# Nanobody changes at the surface of a deazaflavin-dependent oxidoreductase

The target is a nitroreductase family deazaflavin-dependent oxidoreductase from Actinomycetes.

Target sequence: MRGPIQNALRVFTRTMRPVALRSAGKEGSGTSVVRHVGRRSGRTYETPVIAARHDDQFLIALPYGERTDWLKNVLGKGSAAIVASGHTYEVDQPEVIPMAEATAYFRPREQRMHRQFHVETALRVRQQPEAHP

Starting nanobody, numbered sequentially along the chain: QVQLVESGGGLVQAGGSLRLSCAASGFISSTNVVAWYRQAPGKEREWVAAILDILDLTRYADSVKGRFTISRDNAKNTVYLQMNSLKPEDTAVYYCNVSDLASDDDDGEYWGQGTQVTVSA

Folding the sequences together gives this model.
């Protein structure tokens, strides 16, 4: 029987297509990438996301809610990397918050997208300090 | 700049089907939100459906859910709205809208001129 798990895997595979991933997170792209480690496999995966940056924090829209594999990976490990505007940021302290608390940090165009796609929650993470050279 | 041209409207009897097309003259990237809106005479313009490829998201207004399907053909740079089980209440001018999430410009939004859909009882 094909169920939600098989459909989620197909969506995940499409999201990781090389063209889509190569455009996300680059300077001028408007999208970011979460780089996360699988809870069981230990392998690194990359997932495109819509994120806003505020000070040392990133706020990441969760249009599929809180049950996605990538979010479980980030919450379980307590850390991840964000690729945004051509830079890679190491992040920790993941916390799921209501979108109402995150809305003001997104641009009006992104706020409209959140309403259109019924995005109710966001992930908040904090940038780790860079290591000294 | 992106220019949008809607087509596929017309007159159809209730219960019938139509497929609307939104063809873009410029590139529509996977980070663009493409949406359909409609406006009936004397009413406010209302959102109908939207698609965002990079996150593999589609959503529909409750009034059309189960009857309308939005899809995108990237090879043809075209977005479609398949409308089935049409009702007289679906009579409106249908507009295609593209918003570029990657743009820093507040006016990074494009509209087509619209296509008329008329559903007779």
């Amino acid at each position: 029987m094909r169920g939600p798990i098989q459909n989620a895997l197909r969506v995940f595979t499409r999201t990781m297509r090389p063209v889509a991933l190569r455009s996300a997170g680059k300077e001028g792209s408007g999208t970011s990438v979460v780089r996360h480690v699988g809870r069981r496999s230990g392998r690194t995966y990359e997932t495109p996301v819509i994120a806003a940056r505020h000070d040392d924090q990133f706020l990441i829209a969760l249009p599929y809610g809180e049950r996605t594999d990538w979010l479980k990976n980030v919450l379980g490990k307590g850390s991840a990397a964000i690729v945004a505007s051509g830079h890679t940021y190491e992040v920790d302290q993941p916390e799921v918050i209501p979108m109402a608390e995150a809305t003001a940090y997104f641009r009006p165009r992104e706020q409209r997208m959140h309403r259109q796609f019924h995005v109710e929650t966001a992930l908040r993470v904090r940038q780790q300090p860079e290591a000294h050279p | 700049q992106v220019q949008l041209v809607e087509s596929g409207g017309g007159l159809v009897q209730a219960g019938g089907s139509l497929r609307l097309s939104c063809a873009a003259s410029g590139f529509i990237s996977s980070t663009n939100v493409v949406a359909w809106y409609r406006q009936a005479p004397g009413k406010e313009r209302e959102w109908v459906a939207a698609i965002l490829d990079i996150l593999d998201l589609t959503r529909y207004a409750d009034s059309v859910k189960g009857r309308f399907t939005i899809s995108r053909d990237n090879a043809k740079n075209t977005v479609y709205l398949q409308m089935n089980s049409l009702k007289p209440e679906d009579t409106a001018v249908y507009y295609c809208n593209v918003s570029d999430l990657a743009s820093d410009d507040d006016d990074g939004e494009y509209w087509g001129q619209g296509t008329q859909v008329t559903v007779s009882a």

All structures and binding outcomes here are computed predictions, and none is a measurement.

## Contacts around target residues 109–117

Ser30Phe + Ser99Phe gives a much higher predicted affinity than the starting design and becomes the parent. In CDR3, Ser99 hydrogen-bonds to target Arg112, whereas Phe99 lies against both Arg109 and Arg112, whose long side chains can cradle a ring. Phe30 in CDR1 makes no stable contact. This points toward position 99, although neither change is tested alone.

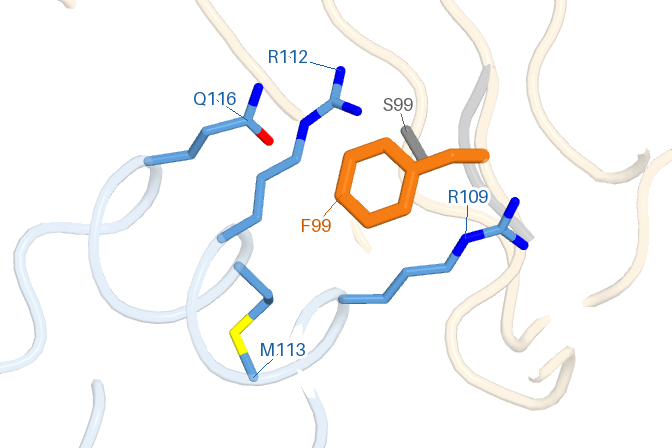
Ser99Phe beside target Arg109 and Arg112, with the old side chain gray, the new one orange and target residues blue. Only one of the repeated predictions is pictured each time, with dashes for its possible hydrogen bonds; the description keeps to bonds found in a majority of the models.

Ala50Leu comes out far behind in the prediction. Ala50 in CDR2 rests against target Phe117, and the mutant cannot be placed reliably. There is probably too little room for leucine.

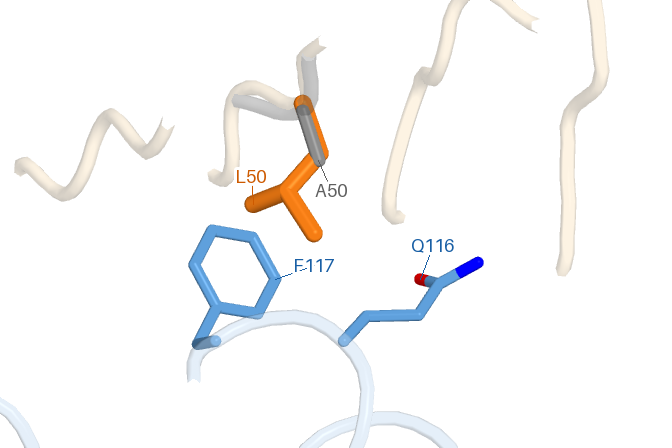
Ala50Leu overlaid on the parent's pose, near target Gln116 and Phe117.

With Phe99Asp, predicted affinity is essentially unchanged, and the parent stays. Asp99 still touches target Arg109 and replaces the ring's contact with Arg112 by a salt bridge. Charge pairing and aromatic packing appear to serve these arginines about equally.

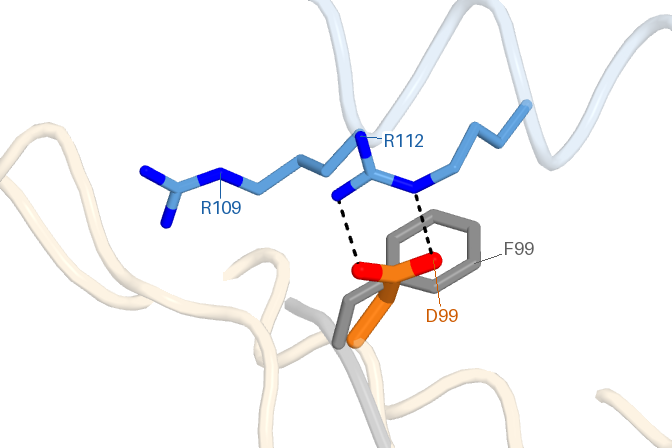
Phe99Asp with target Arg109 and Arg112.

Phe99Gly + Gly108Leu has a far lower predicted affinity. No reliable complex emerges. Glycine removes the side chain that meets target Arg109 and Arg112, a plausible cause, but leucine also replaces a flexible CDR3 glycine that only grazes Arg109.

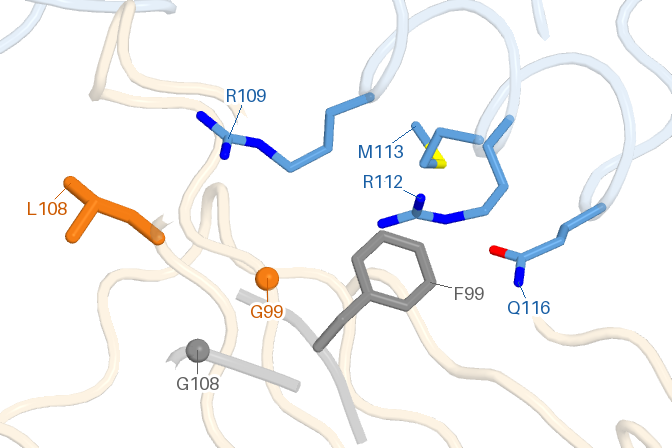
Phe99Gly + Gly108Leu near target Arg109, Arg112, Met113 and Gln116.

## CDR2 and the neighboring CDR3 loop

Leu52Phe + Asp104Arg falls behind the parent in the prediction. Phe52 in CDR2 keeps leucine's contacts with target Met113 and Phe117 and also reaches Ile50. In CDR3, Arg104 trades aspartate's salt bridge with target Arg107 for a backbone hydrogen bond to Arg109. Either a crowded ring or a positive charge among arginines could be responsible.

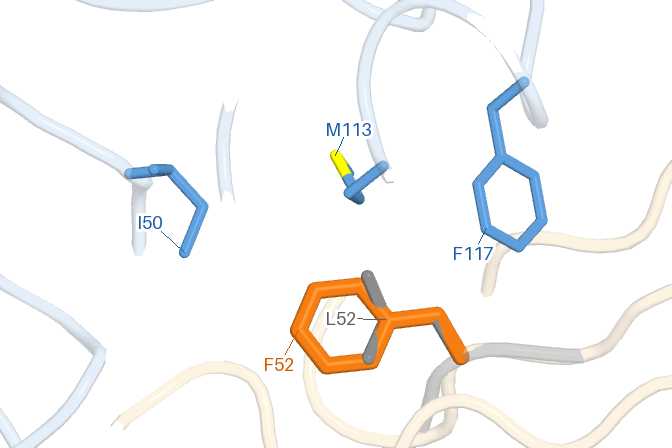
Leu52Phe with target Ile50, Met113 and Phe117.

Predicted affinity is far lower for Leu57Lys + Asp100Leu. The model finds no dependable arrangement. In the parent, Leu57 sits among target Pro63, Tyr64 and Phe117, a hydrophobic setting likely to disfavor lysine's charge. Asp100 bonds to Arg109 through the backbone, and its replacement may also contribute.

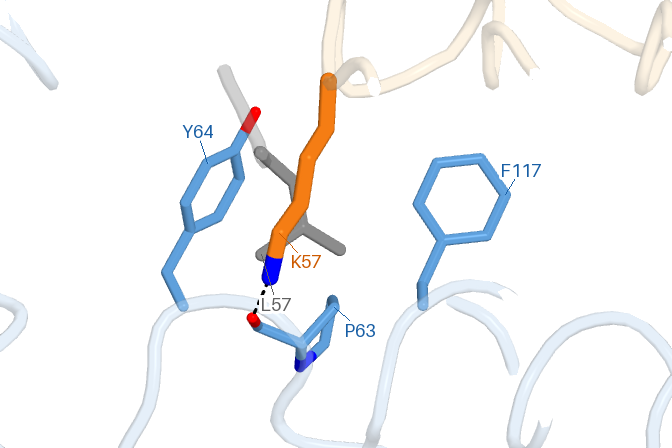
Leu57Lys near target Pro63, Tyr64 and Phe117.

Leu52Val alone comes out far behind in the prediction. The shorter valine still touches target Phe117 but no longer reaches Met113. Leucine's length apparently matters for spanning this hydrophobic pair.

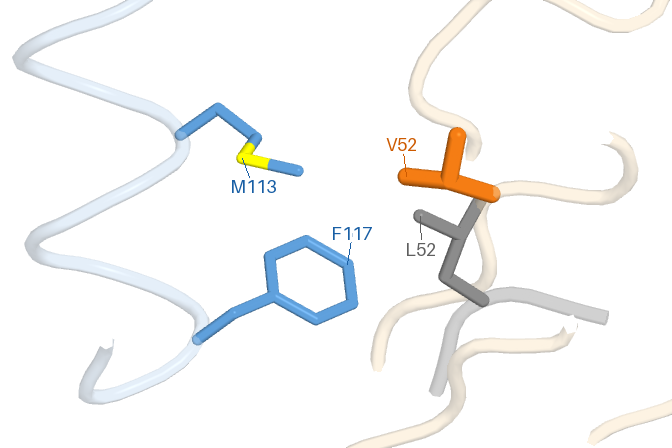
Leu52Val with target Met113 and Phe117.

Asp56Arg + Gly108Leu comes out ahead in the prediction and is the new parent. Arg56 in CDR2 retains the backbone hydrogen bond to target Tyr64 and extends to Phe12 and Thr13. Leu108 gains a backbone hydrogen bond to target Arg109, and binder Asp106 now meets target Pro108, although Asp104 loses its salt bridge. The credit cannot be divided, but Leu108 is evidently tolerated, which implicates Gly99 in the earlier loss.

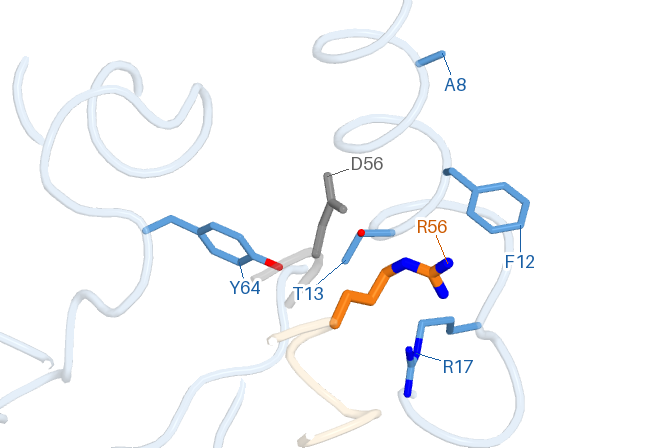
Asp56Arg with target Phe12, Thr13, Arg17 and Tyr64.

For Phe99Arg + Ala102Ser, predicted affinity drops sharply. The binder has no trustworthy placement. Arg99 would face target Arg109 and Arg112, so repulsion is a reasonable inference. Ala102 only brushes target residues 28–30 and Arg107, and the effect of serine there is unresolved.

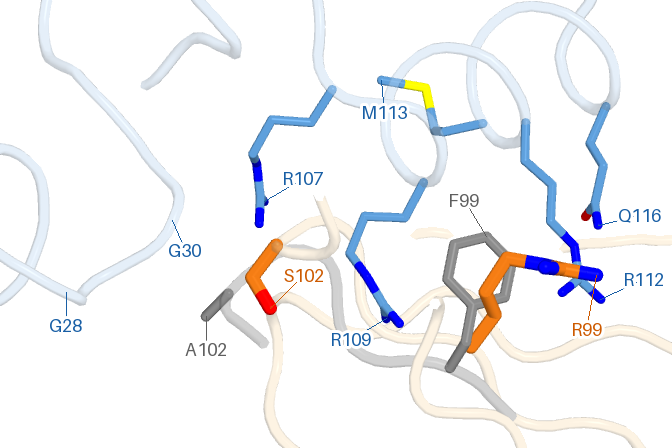
Phe99Arg + Ala102Ser overlaid on the parent's pose, near target Gly30, Arg107, Arg109 and Arg112.

Ser103Asp finishes level with the parent in the prediction and is not kept. This CDR3 position retains its backbone hydrogen bond to target Arg107 and loses the one to Arg109. The added charge forms no salt bridge, which may explain the lack of benefit.

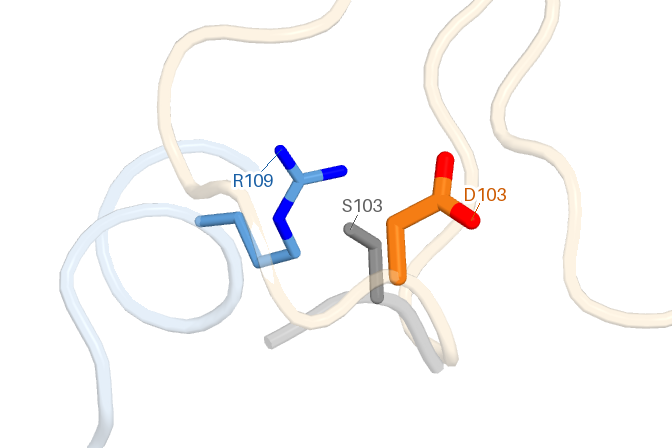
Ser103Asp beside target Arg109.

## The target's 28–31 loop and the surrounding surface

Predicted affinity is higher with Thr31Ala, which is carried forward. The CDR1 threonine only skims target Ser29 and Thr31, while alanine settles against Gly30. Binder Phe30 gains contact with target Val19, and binder Arg59 bonds to the backbone of target Gln116. A smaller side chain probably lets the loops approach more closely.

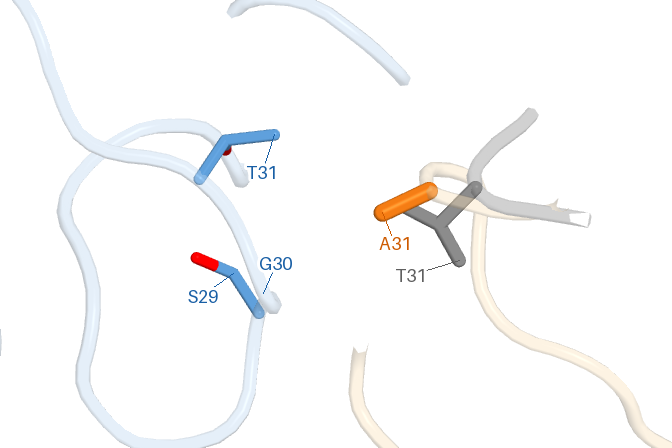
Thr31Ala with target Ser29, Gly30 and Thr31.

Ser29Glu + Asp53Ser lands far behind in the prediction. Neither position, in CDR1 and CDR2 respectively, holds the target steadily before or after. Yet the binder shifts, and its Ala31, Arg59 and Phe99 lose their links to target Gly30, Gln116 and Met113, respectively. Direct contacts at the changed positions do not explain this, and altered loop shape is one possibility.

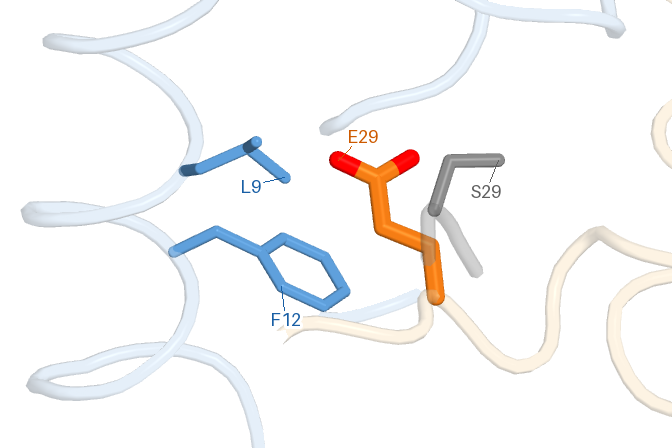
Ser29Glu with target Leu9 and Phe12.

Leu55Val + Arg56Leu also has a much lower predicted affinity. Leu55 in CDR2 covers target Pro48 and Ile50, whereas Val55 contacts Tyr64 instead. Leu56 loses arginine's backbone hydrogen bond to Tyr64, and the binder moves. Giving up the hydrophobic contact on the target's strand may account for part of the loss.

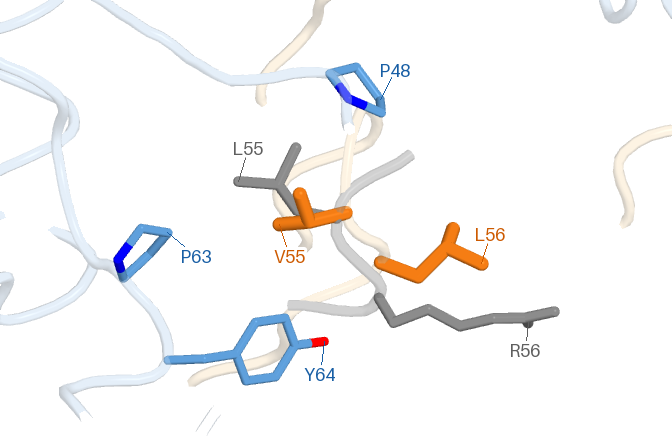
Leu55Val + Arg56Leu with target Pro48, Pro63 and Tyr64.

The prediction puts Thr58Gln + Ala102Asp far behind the parent. Position 58 in CDR2 stays marginal, near target Phe117. Asp102 keeps alanine's contact with target Ser29 and adds a hydrogen bond to the Gly30 backbone, but the same three links from binder Ala31, Arg59 and Phe99 disappear. The new bond may not repay the cost of shielding a charge from water, though Gln58 could also matter.

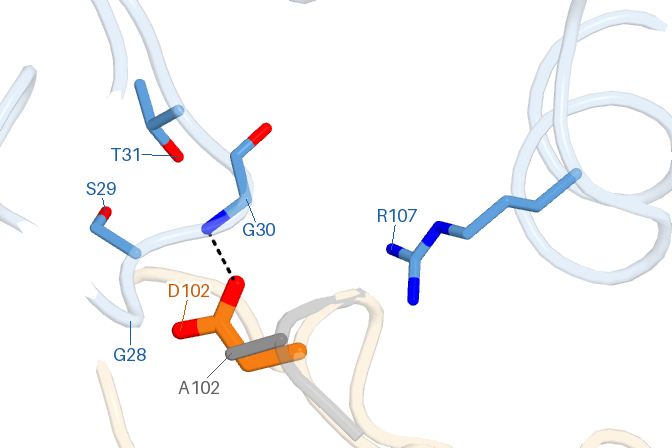
Ala102Asp with target Ser29, Gly30 and Arg107.

Leu101Ser makes predicted affinity far lower. Leu101 in CDR3 nestles among target Ile50, Arg109, Glu110 and Met113 and forms a backbone hydrogen bond to Arg107. Serine keeps only the Met113 contact, suggesting that this pocket needs more nonpolar bulk.

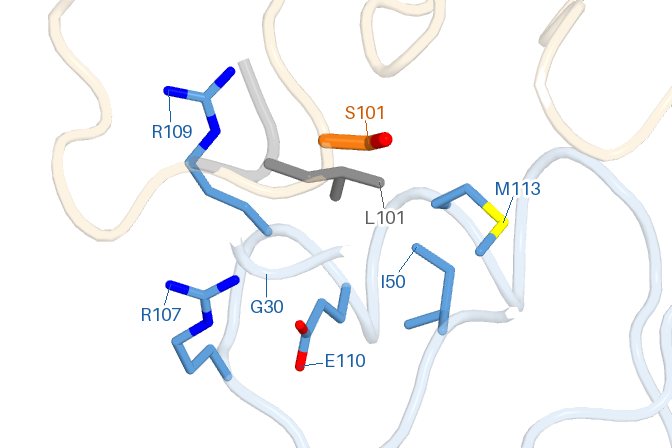
Leu101Ser with target Ile50, Arg109, Glu110 and Met113.

Val33Tyr + Leu101Phe comes out far behind in the prediction. Tyr33 in CDR1 preserves valine's contacts with target Met113 and Phe117 and adds a hydrogen bond to Gln116. Phe101 keeps Ile50 and Glu110 and gains Gly30, but leaves Arg107, Arg109 and Met113. The binder shifts, so one or both rings may be too large.

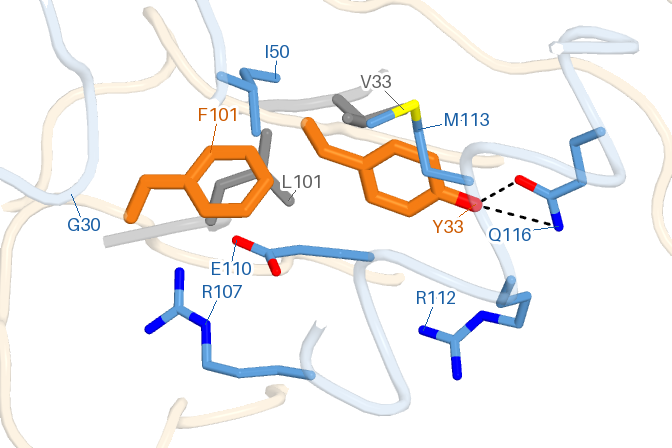
Val33Tyr + Leu101Phe with target Gly30, Ile50, Glu110, Met113 and Gln116.

With Phe30Ala + Ala50Pro, predicted affinity is lower. Ala30 gives up the ring's contacts with target Val19 and Ala20. Pro50 keeps target Phe117 and adds Gln116, but removes a backbone NH and may strain the binder. Either change could explain the decline.

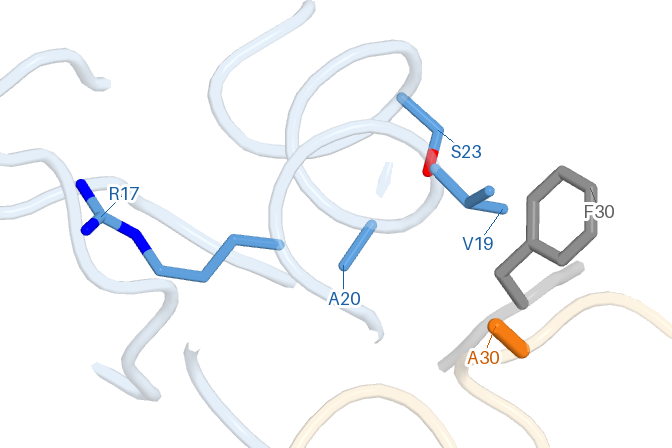
Phe30Ala with target Val19, Ala20 and Ser23.

## The complete interface

The best design combines Ser30Phe + Thr31Ala + Asp56Arg + Ser99Phe + Gly108Leu. Its predicted affinity is much higher than that of the starting design, and its interface is modelled with confidence.

Final sequence: QVQLVESGGGLVQAGGSLRLSCAASGFISFANVVAWYRQAPGKEREWVAAILDILRLTRYADSVKGRFTISRDNAKNTVYLQMNSLKPEDTAVYYCNVFDLASDDDDLEYWGQGTQVTVSA

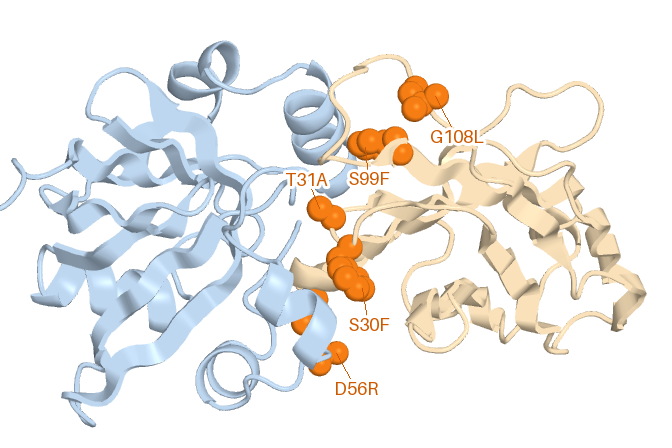
The final complex, with the target pale blue, the binder pale orange and side chains that differ from the start as orange spheres.

The predictions favor closely fitted hydrophobic side chains at the center. Binder Val33, Ala50, Leu52 and Leu57 surround target Phe117, Leu55 covers target Pro48 and Ile50, and Leu101 fills the pocket beside Met113. Single changes give the clearest evidence: leucine is preferred over valine at 52 and over serine at 101, while alanine is preferred over leucine at 50.

Target Arg109 and Arg112 accept phenylalanine or aspartate at binder position 99, supported by CDR3 backbone hydrogen bonds and salt bridges from binder Asp106 and Glu109. Binder Tyr37 and Arg59 add hydrogen bonds to target Gln116. At the edge, the predictions favor a small alanine at binder position 31, against target Gly30. Phe30, Arg56 and Leu108 are worth retaining, although each arrives in a pair.

Paired changes argue, less certainly, against glycine or arginine at binder position 99, lysine at 57, valine at 55, aspartate at 102 and aromatic rings at 33, 52 or 101. Binder Ser29 and Asp53 also warrant caution despite making little contact. Overall, the predictions favor preserving the fit of the hydrophobic center over adding isolated hydrogen bonds.